# Interface edits in a nanobody against an oyster ice-structuring protein-like target

The starting design was a 116-residue nanobody (VHH) that rested its CDR2, CDR3 and framework face against a type-2 ice-structuring protein-like protein from Saccostrea cucullata. All structures and binding outcomes described here were computed, not measured.

Target sequence: IIFSVTELSSWKVFGKSQYLHIKKEIKWLDAQIECQNLGAKLAEIETLEENIFLKNITRKSNNGNTIIGGTDAFSQNRWRWSTTFKPITFSDWAPNKPDASGGDECLCLTADYDMAWDDWDCDSNQASFMCERIIV

Starting binder sequence: QVQLQESGGGLVQPGGSLRLSCAASGDIFRTHNMGWYRQSPGKQRELVATISSDGIPLHVYSVKGRFTISRENAKNAWYLQMNSLKPEDTGVYYCHAFKLGIPSSWGQGTQVTVSS

Modelled complex:
């Protein structure tokens, strides 16, 4: 039985998870769906160390805006992770973010602030995205 | 792969109600999260509601208080009760089953049309 070389060479390991930065620029929900079609999720960042690791991945890739799995679509201004449904407790918001806009319900790492977190309009903004899956 | 089948869509007047059903081909209640998504004409698909494998429901703000996601373990089925329907609720509604580590599954969709 032979594993695919592409599958093994693309994902980056941190802790119990693997991460894949996908450079295709699409909208937040489509990115979540693409990760889920791979058996993964948009990345959920629980610790400072994980946050630093993901920043490094994006810097070595395209150093561009990068969608991750946070949302406040279920309750305005109450951010949670979209797959595990856990409230977001660790954060790295860019200055003055999230702002008071009611239309920005999706989470992105923004290149403008060295991959700090920004709240984005889920429907109009497009970016690369980060998938996360569990190592078994 | 899990097969999903939606039913219960139709034409309804504003203020009316519909109950959507999603049946699954396998026993996935305890292992999969399930979601209802919709795609309105000219718009991207959007999340409506989710229910976790533990049975915890969440609804997006625009449908909170009007829509209720639920499941019936004995029938391996999920439901979306839609009350106080508005024209902006018009669209194709999809059920979606997801477990981390396995590619997700989608139903084919059921049309909901809210119009006088």
């Amino acid at each position: 039985i032979i594993f695919s070389v592409t599958e093994l060479s693309s994902w980056k390991v941190f802790g119990k998870s693997q991460y894949l930065h996908i450079k295709k620029e699409i909208k937040w929900l489509d990115a979540q769906i693409e990760c889920q079609n791979l058996g993964a999720k948009l990345a959920e960042i629980e610790t400072l160390e994980e946050n630093i690791f993901l920043k490094n991945i994006t810097r070595k890739s395209n150093n561009g805006n990068t969608i991750i799995g946070g949302t406040d679509a279920f309750s305005q201004n109450r951010w949670r992770w979209s797959t595990t449904f856990k409230p977001i407790t660790f954060s790295d918001w860019a200055p003055n973010k999230p702002d008071a806009s009611g239309g920005d319900e999706c989470l992105c790492l923004t290149a403008d602030y060295d991959m700090a977190w920004d709240d984005w309009d889920c429907d109009s903004n497009q970016a690369s995205f980060m998938c996360e899956r569990i190592i078994v | 792969q899990v097969q999903l089948q939606e039913s219960g869509g139709g034409l309804v007047q504003p203020g009316g109600s519909l109950r959507l059903s999603c049946a699954a081909s396998g026993d996935i209640f305890r292992t999969h999260n399930m979601g209802w998504y919709r795609q309105s004409p000219g718009k991207q698909r959007e999340l409506v509601a989710t229910i976790s494998s533990d049975g915890i429901p969440l609804h997006v703000y625009s449908v909170k208080g009007r829509f209720t996601i639920s499941r019936e373990n004995a029938k391996n089925a999920w439901y979306l009760q839609m009350n106080s329907l508005k024209p902006e609720d018009t669209g194709v509604y999809y059920c979606h089953a997801f477990k981390l580590g396995i590619p997700s599954s989608w139903g084919q969709g059921t049309q909901v049309t809210v119009s006088s």

Residues are numbered sequentially along each chain, not by an antibody scheme. Binder L47, T50, S52, L58 and V60 covered an aromatic patch formed by target F74 and F85. In CDR3, H96, F98 and S104 gathered around target Q36, G101 hydrogen-bonded to the backbone of target G39, and L100 lay against target A40, K41 and I134. Framework Y37 and W106 met the target's helical residues L29 and I33.

## 1. P103->H

Due to P103->H in CDR3, the predicted interaction was undermined. The proline had only grazed target Q36, N37 and G39, and with histidine the binder could not be placed reliably. Proline restricts backbone motion, so its value may have lain in shaping the loop.

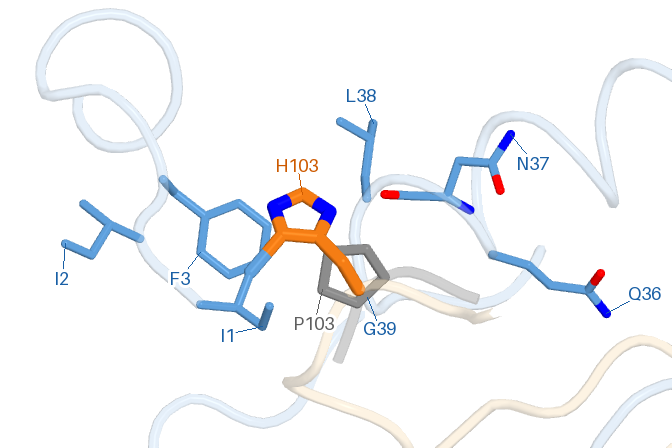
P103->H is shown near target Q36, N37 and G39, with the old side chain gray, the new one orange and target residues blue. Throughout, dashed lines are the polar contacts of just the one model drawn; a bond that most other predictions lack is treated as absent in the text.

## 2. P103->L

Following P103->L, the binder was predicted to bind more weakly. Leucine offered a nonpolar side chain in place of the proline beside target Q36, N37 and G39, but again no dependable binding arrangement emerged. Losses with two unlike residues suggested that the proline itself mattered.

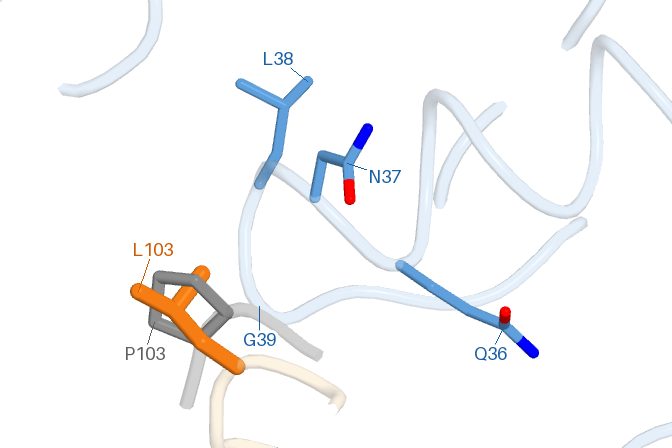
P103->L is shown beside target Q36, N37, L38 and G39.

## 3. L100->F

L100->F in CDR3 was likely a setback. Leucine had fitted against target A40, K41 and I134, whereas the phenylalanine complex was too uncertain for its contacts to explain the loss. The starting design remained the running best.

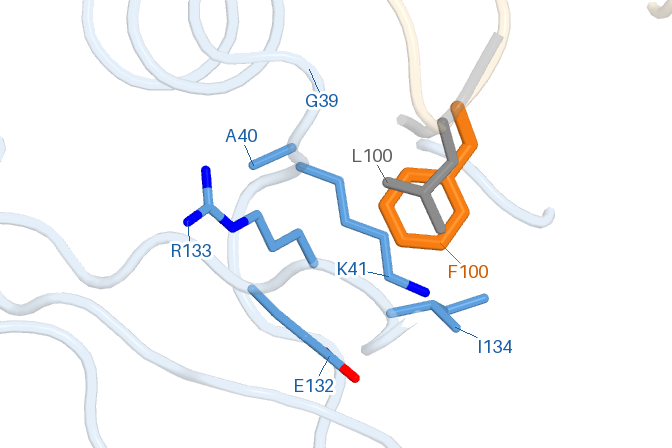
L100->F is shown with target A40, K41, R133 and I134.

## 4. T50->Q

The complex bearing T50->Q in CDR2 was likely tighter than that of the running best. Both threonine and glutamine lay against target F85, so the contacts did not account for the gain. The longer, polar side chain may have suited the edge of this aromatic patch better. The edit was carried forward.

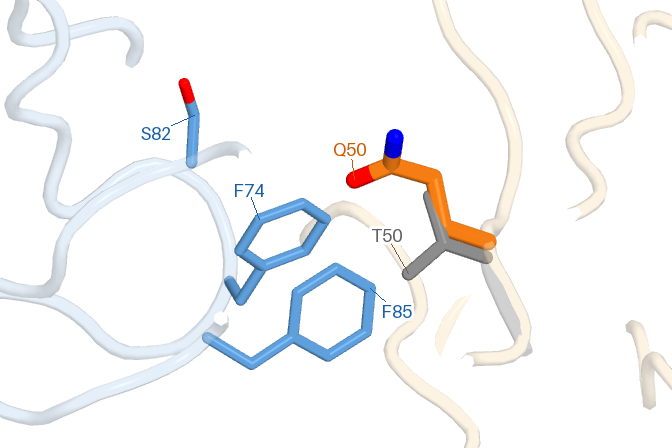
T50->Q is shown with target F74, S82 and F85.

## 5. P103->W

Introducing P103->W gave a large decline in predicted binding. Tryptophan found no lasting contact where proline had brushed target Q36, N37 and G39. Binder L100 also lost target I134, and binder S104 lost its backbone hydrogen bond to target Q36. Replacing the proline thus appeared to disturb its neighbours in CDR3, and the edit was dropped.

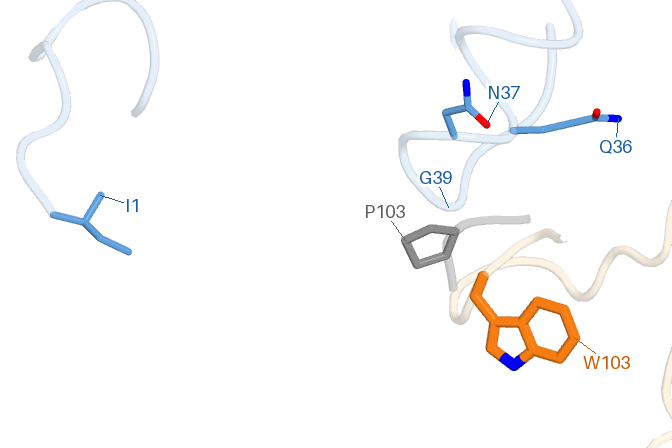
P103->W is shown near target I1, Q36, N37 and G39.

## 6. L100->F

The L100->F variant, this time built on the design carrying Q50, showed poorer predicted binding. The ring kept leucine's contacts with target A40, K41 and I134 and also reached E132 and R133. However, binder F98 came away from target T83, and binder K64 lost a hydrogen bond to the backbone of target F74. Accommodating the ring may have cost fit elsewhere, and leucine was retained.

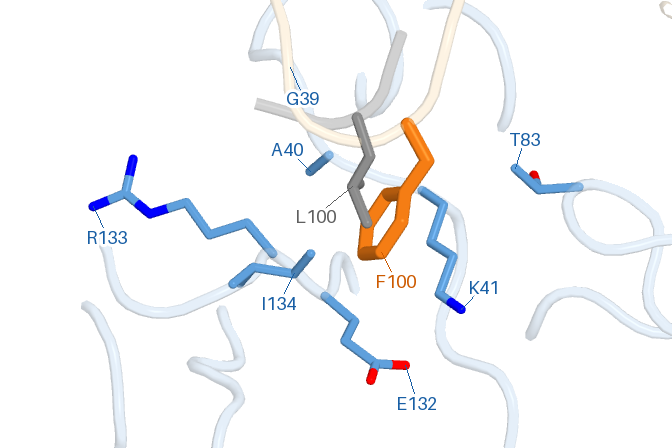
L100->F is shown with target K41, T83, E132, R133 and I134.

## 7. G101->L

Due to G101->L in CDR3, the modelled interaction was weakened. Leucine preserved the backbone hydrogen bond with target G39 and added packing against target R133, I134 and V136, while binder Q50 gained contact with target F74. These additions did not explain the decline; the loop may have needed a backbone conformation that glycine adopts more easily.

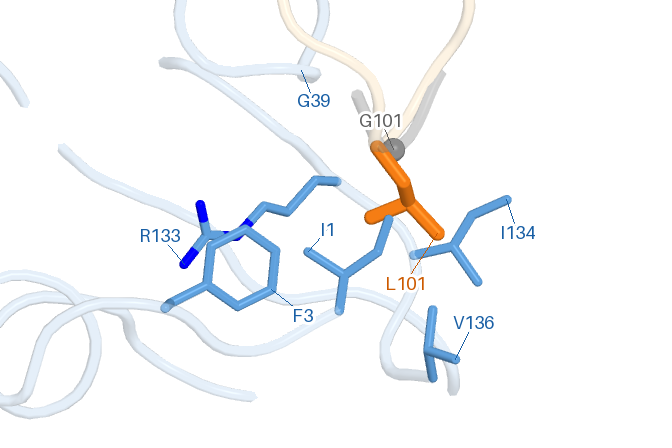
G101->L is shown with target G39, R133, I134 and V136.

## 8. G101->D

Following G101->D, the binder was expected to hold the target more weakly. The backbone bond to target G39 persisted and binder Q50 again reached target F74, but the aspartate side chain found no partner. Since charged and nonpolar replacements both fared worse, glycine's small size or flexibility probably suited this position, and G101 stayed.

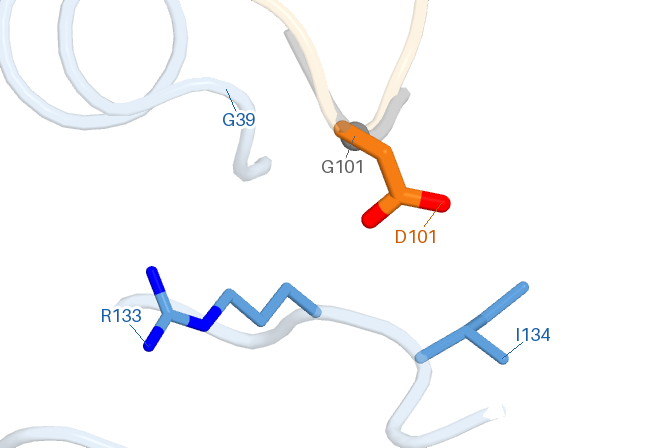
G101->D is shown with target G39, R133 and I134.

## 9. L100->E

L100->E was likely an improvement. Glutamate gave up leucine's contact with target A40 but still lay along K41 and I134, and it also touched R133. It formed a salt bridge with target K41 and a hydrogen bond to the backbone of I134. This suggested that the site rewarded a complementary charge more than the extra bulk of phenylalanine.

Elsewhere, binder Q50 gained contact with target F74 and a hydrogen bond to the backbone of S82. In CDR1, N33 exchanged its hydrogen bond to the backbone of target T83 for packing against F85. The running best now carried Q50 and E100.

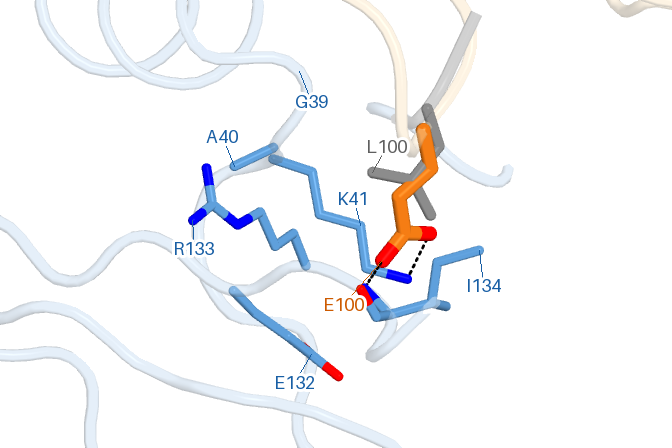
L100->E is shown with target A40, K41, R133 and I134.

## 10. S52->N

The complex bearing S52->N in CDR2 was likely no different in strength from that of the running best. Asparagine, like serine, rested on target F85. Binder N33 returned from target F85 to the T83 backbone, and binder F98 gained target G39 and A40, but binder Q50 lost its contacts with target F74 and S82. These shifts may have cancelled out, and the edit was not kept.

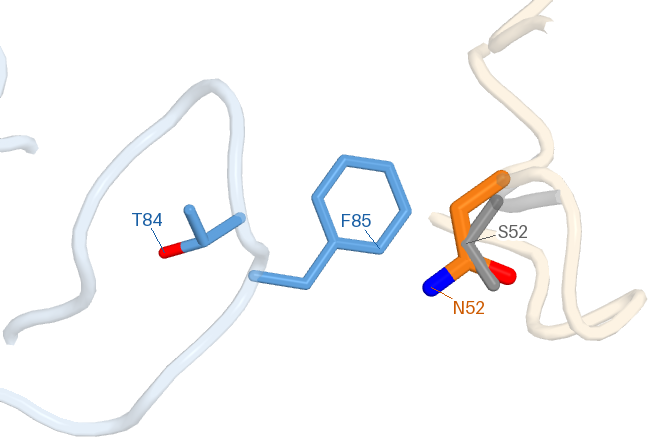
S52->N is shown beside target T84 and F85.

## 11. Q50->T/S52->L/P103->E/S104->L

Introducing Q50->T/S52->L/P103->E/S104->L produced a steep fall in predicted binding. Binder Q50 and S52 had covered target F85, P103 had skimmed the stretch from target Q36 to G39, and S104 had hydrogen-bonded to target Q36 and N37. The candidate could not be positioned with confidence and was discarded. It reversed an earlier gain and removed the proline, but no single edit could be blamed.

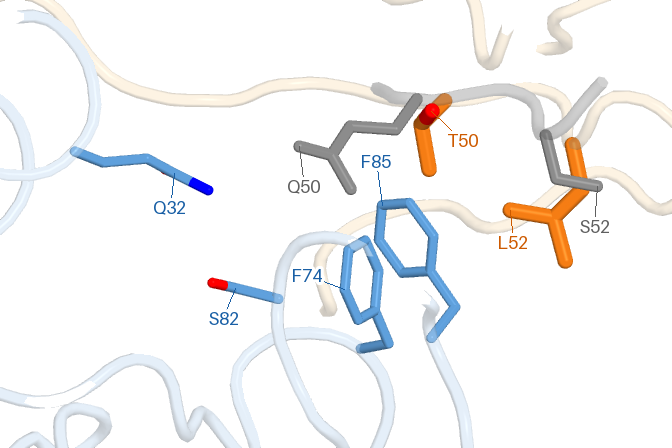
Q50->T/S52->L is shown with target Q32, F74, S82 and F85.

## 12. P57->A

The P57->A variant showed better predicted binding. Neither residue at this CDR2 position touched the target consistently, but the adjacent binder I56 gained packing against target F85. Removing proline's constraint may have let the loop settle onto the aromatic patch. A57 joined Q50 and E100 in the running best.

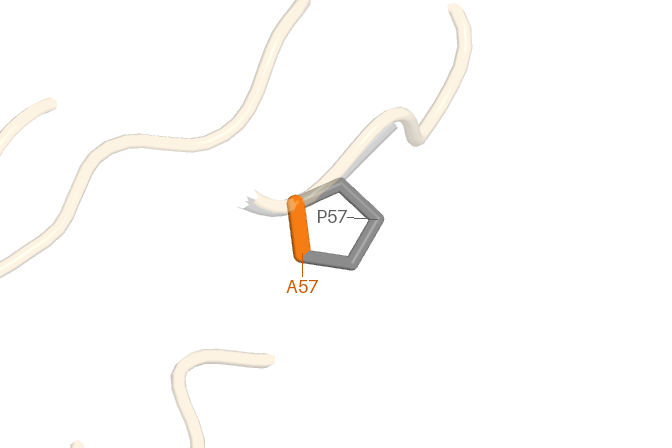
P57->A is shown with no target residue close enough to be drawn.

## 13. I56->D/F98->L/E100->L/S104->R

Due to I56->D/F98->L/E100->L/S104->R, the predicted interaction was severely undermined. All the replaced residues had engaged the target: I56 at target F85, F98 at Q36 and T83, E100 at K41 and I134, and S104 at Q36 and N37. No trustworthy complex was obtained, and the edits were dropped. Losing the salt bridge plausibly contributed, although the individual effects could not be separated.

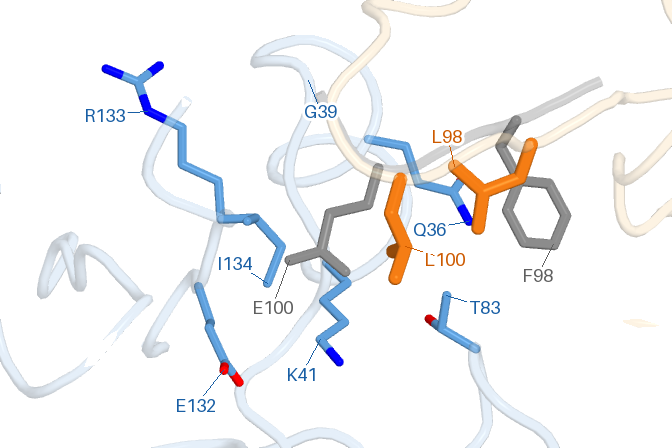
F98->L/E100->L is shown with target Q36, K41, T83 and I134.

## 14. K99->G

Following K99->G in CDR3, the binder was predicted to bind far more weakly. Neither lysine nor glycine held a stable target contact. Binder N33 and H96 gained hydrogen bonds to target T83 and Q36, respectively, while binder S104 lost its backbone pairing with Q36. Glycine may have loosened CDR3 in this sequence context, though the contacts did not explain so large a loss. The running best was unchanged.

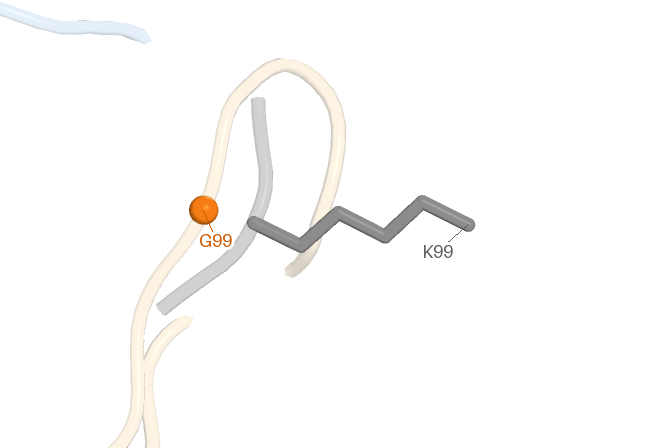
K99->G is shown with no target residue near enough to appear.

## 15. S52->N/I56->T/L58->A/K99->G

S52->N/I56->T/L58->A/K99->G was likely an improvement. In CDR2, N52 kept contact with target F85 and added a hydrogen bond to the T83 backbone, while T56 stayed against F85. The smaller A58 retained target F74 and F85 but no longer reached R80. In CDR3, G99 lightly touched target G39.

Binder R45 gained a salt bridge with target D30, and binder Q50 and K64 gained hydrogen bonds to the target's T83 backbone and S75, respectively. Packing was lost between binder N33 and target F85, Q50 and target F74, and F98 and target T83.

Alone, S52->N had been neutral and K99->G strongly unfavorable, so the gain probably depended on the combination or on the edits never tested singly. Smaller CDR2 side chains may have let the binder reseat. All four edits were kept.

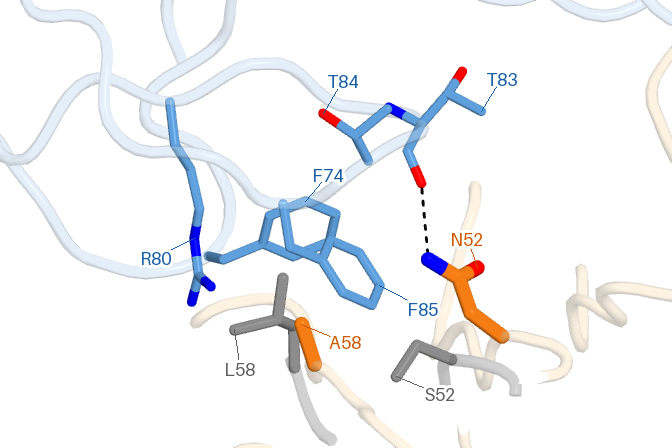
S52->N/L58->A is shown with target F74, R80, T83, T84 and F85.

## The final design and what the target favors

Candidate 15 was the best design overall, carrying T50->Q/S52->N/I56->T/P57->A/L58->A/K99->G/L100->E. Its predicted binding was far better than that of the start, and its interface was modelled with confidence.

Final binder sequence: QVQLQESGGGLVQPGGSLRLSCAASGDIFRTHNMGWYRQSPGKQRELVAQINSDGTAAHVYSVKGRFTISRENAKNAWYLQMNSLKPEDTGVYYCHAFGEGIPSSWGQGTQVTVSS

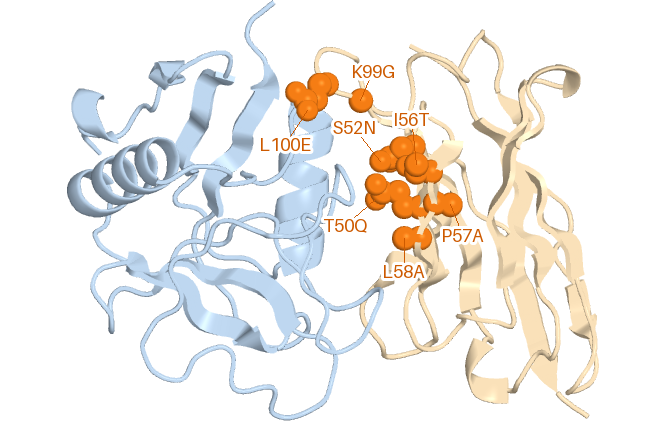
The whole final complex is shown with the target pale blue, the binder pale orange and side chains that differ from the start as orange spheres.

The predictions favored covering target F74 and F85 while hydrogen-bonding to the nearby backbone at S82 and T83. Amide side chains at binder positions 50 and 52 supplied those bonds, alongside small residues at 56 to 58, although only Q50 and A57 helped as single edits. In CDR3, the predictions favored glutamate at 100 facing target K41, glycine at 101 against target G39, and proline at 103. Binder H96, F98 and S104 held target Q36 and N37.

The framework also carried the interface, though it was never edited. Aromatic Y37 and W106 met target L29 and I33, basic R45 paired with target D30, and nonpolar L47 and V60 lay against target F74.

The predictions argued against replacing binder P103 or G101, placing phenylalanine at 100, or introducing G99 without the accompanying CDR2 edits. Added contacts alone were a poor guide, as larger side chains sometimes touched more of the target yet lowered predicted binding.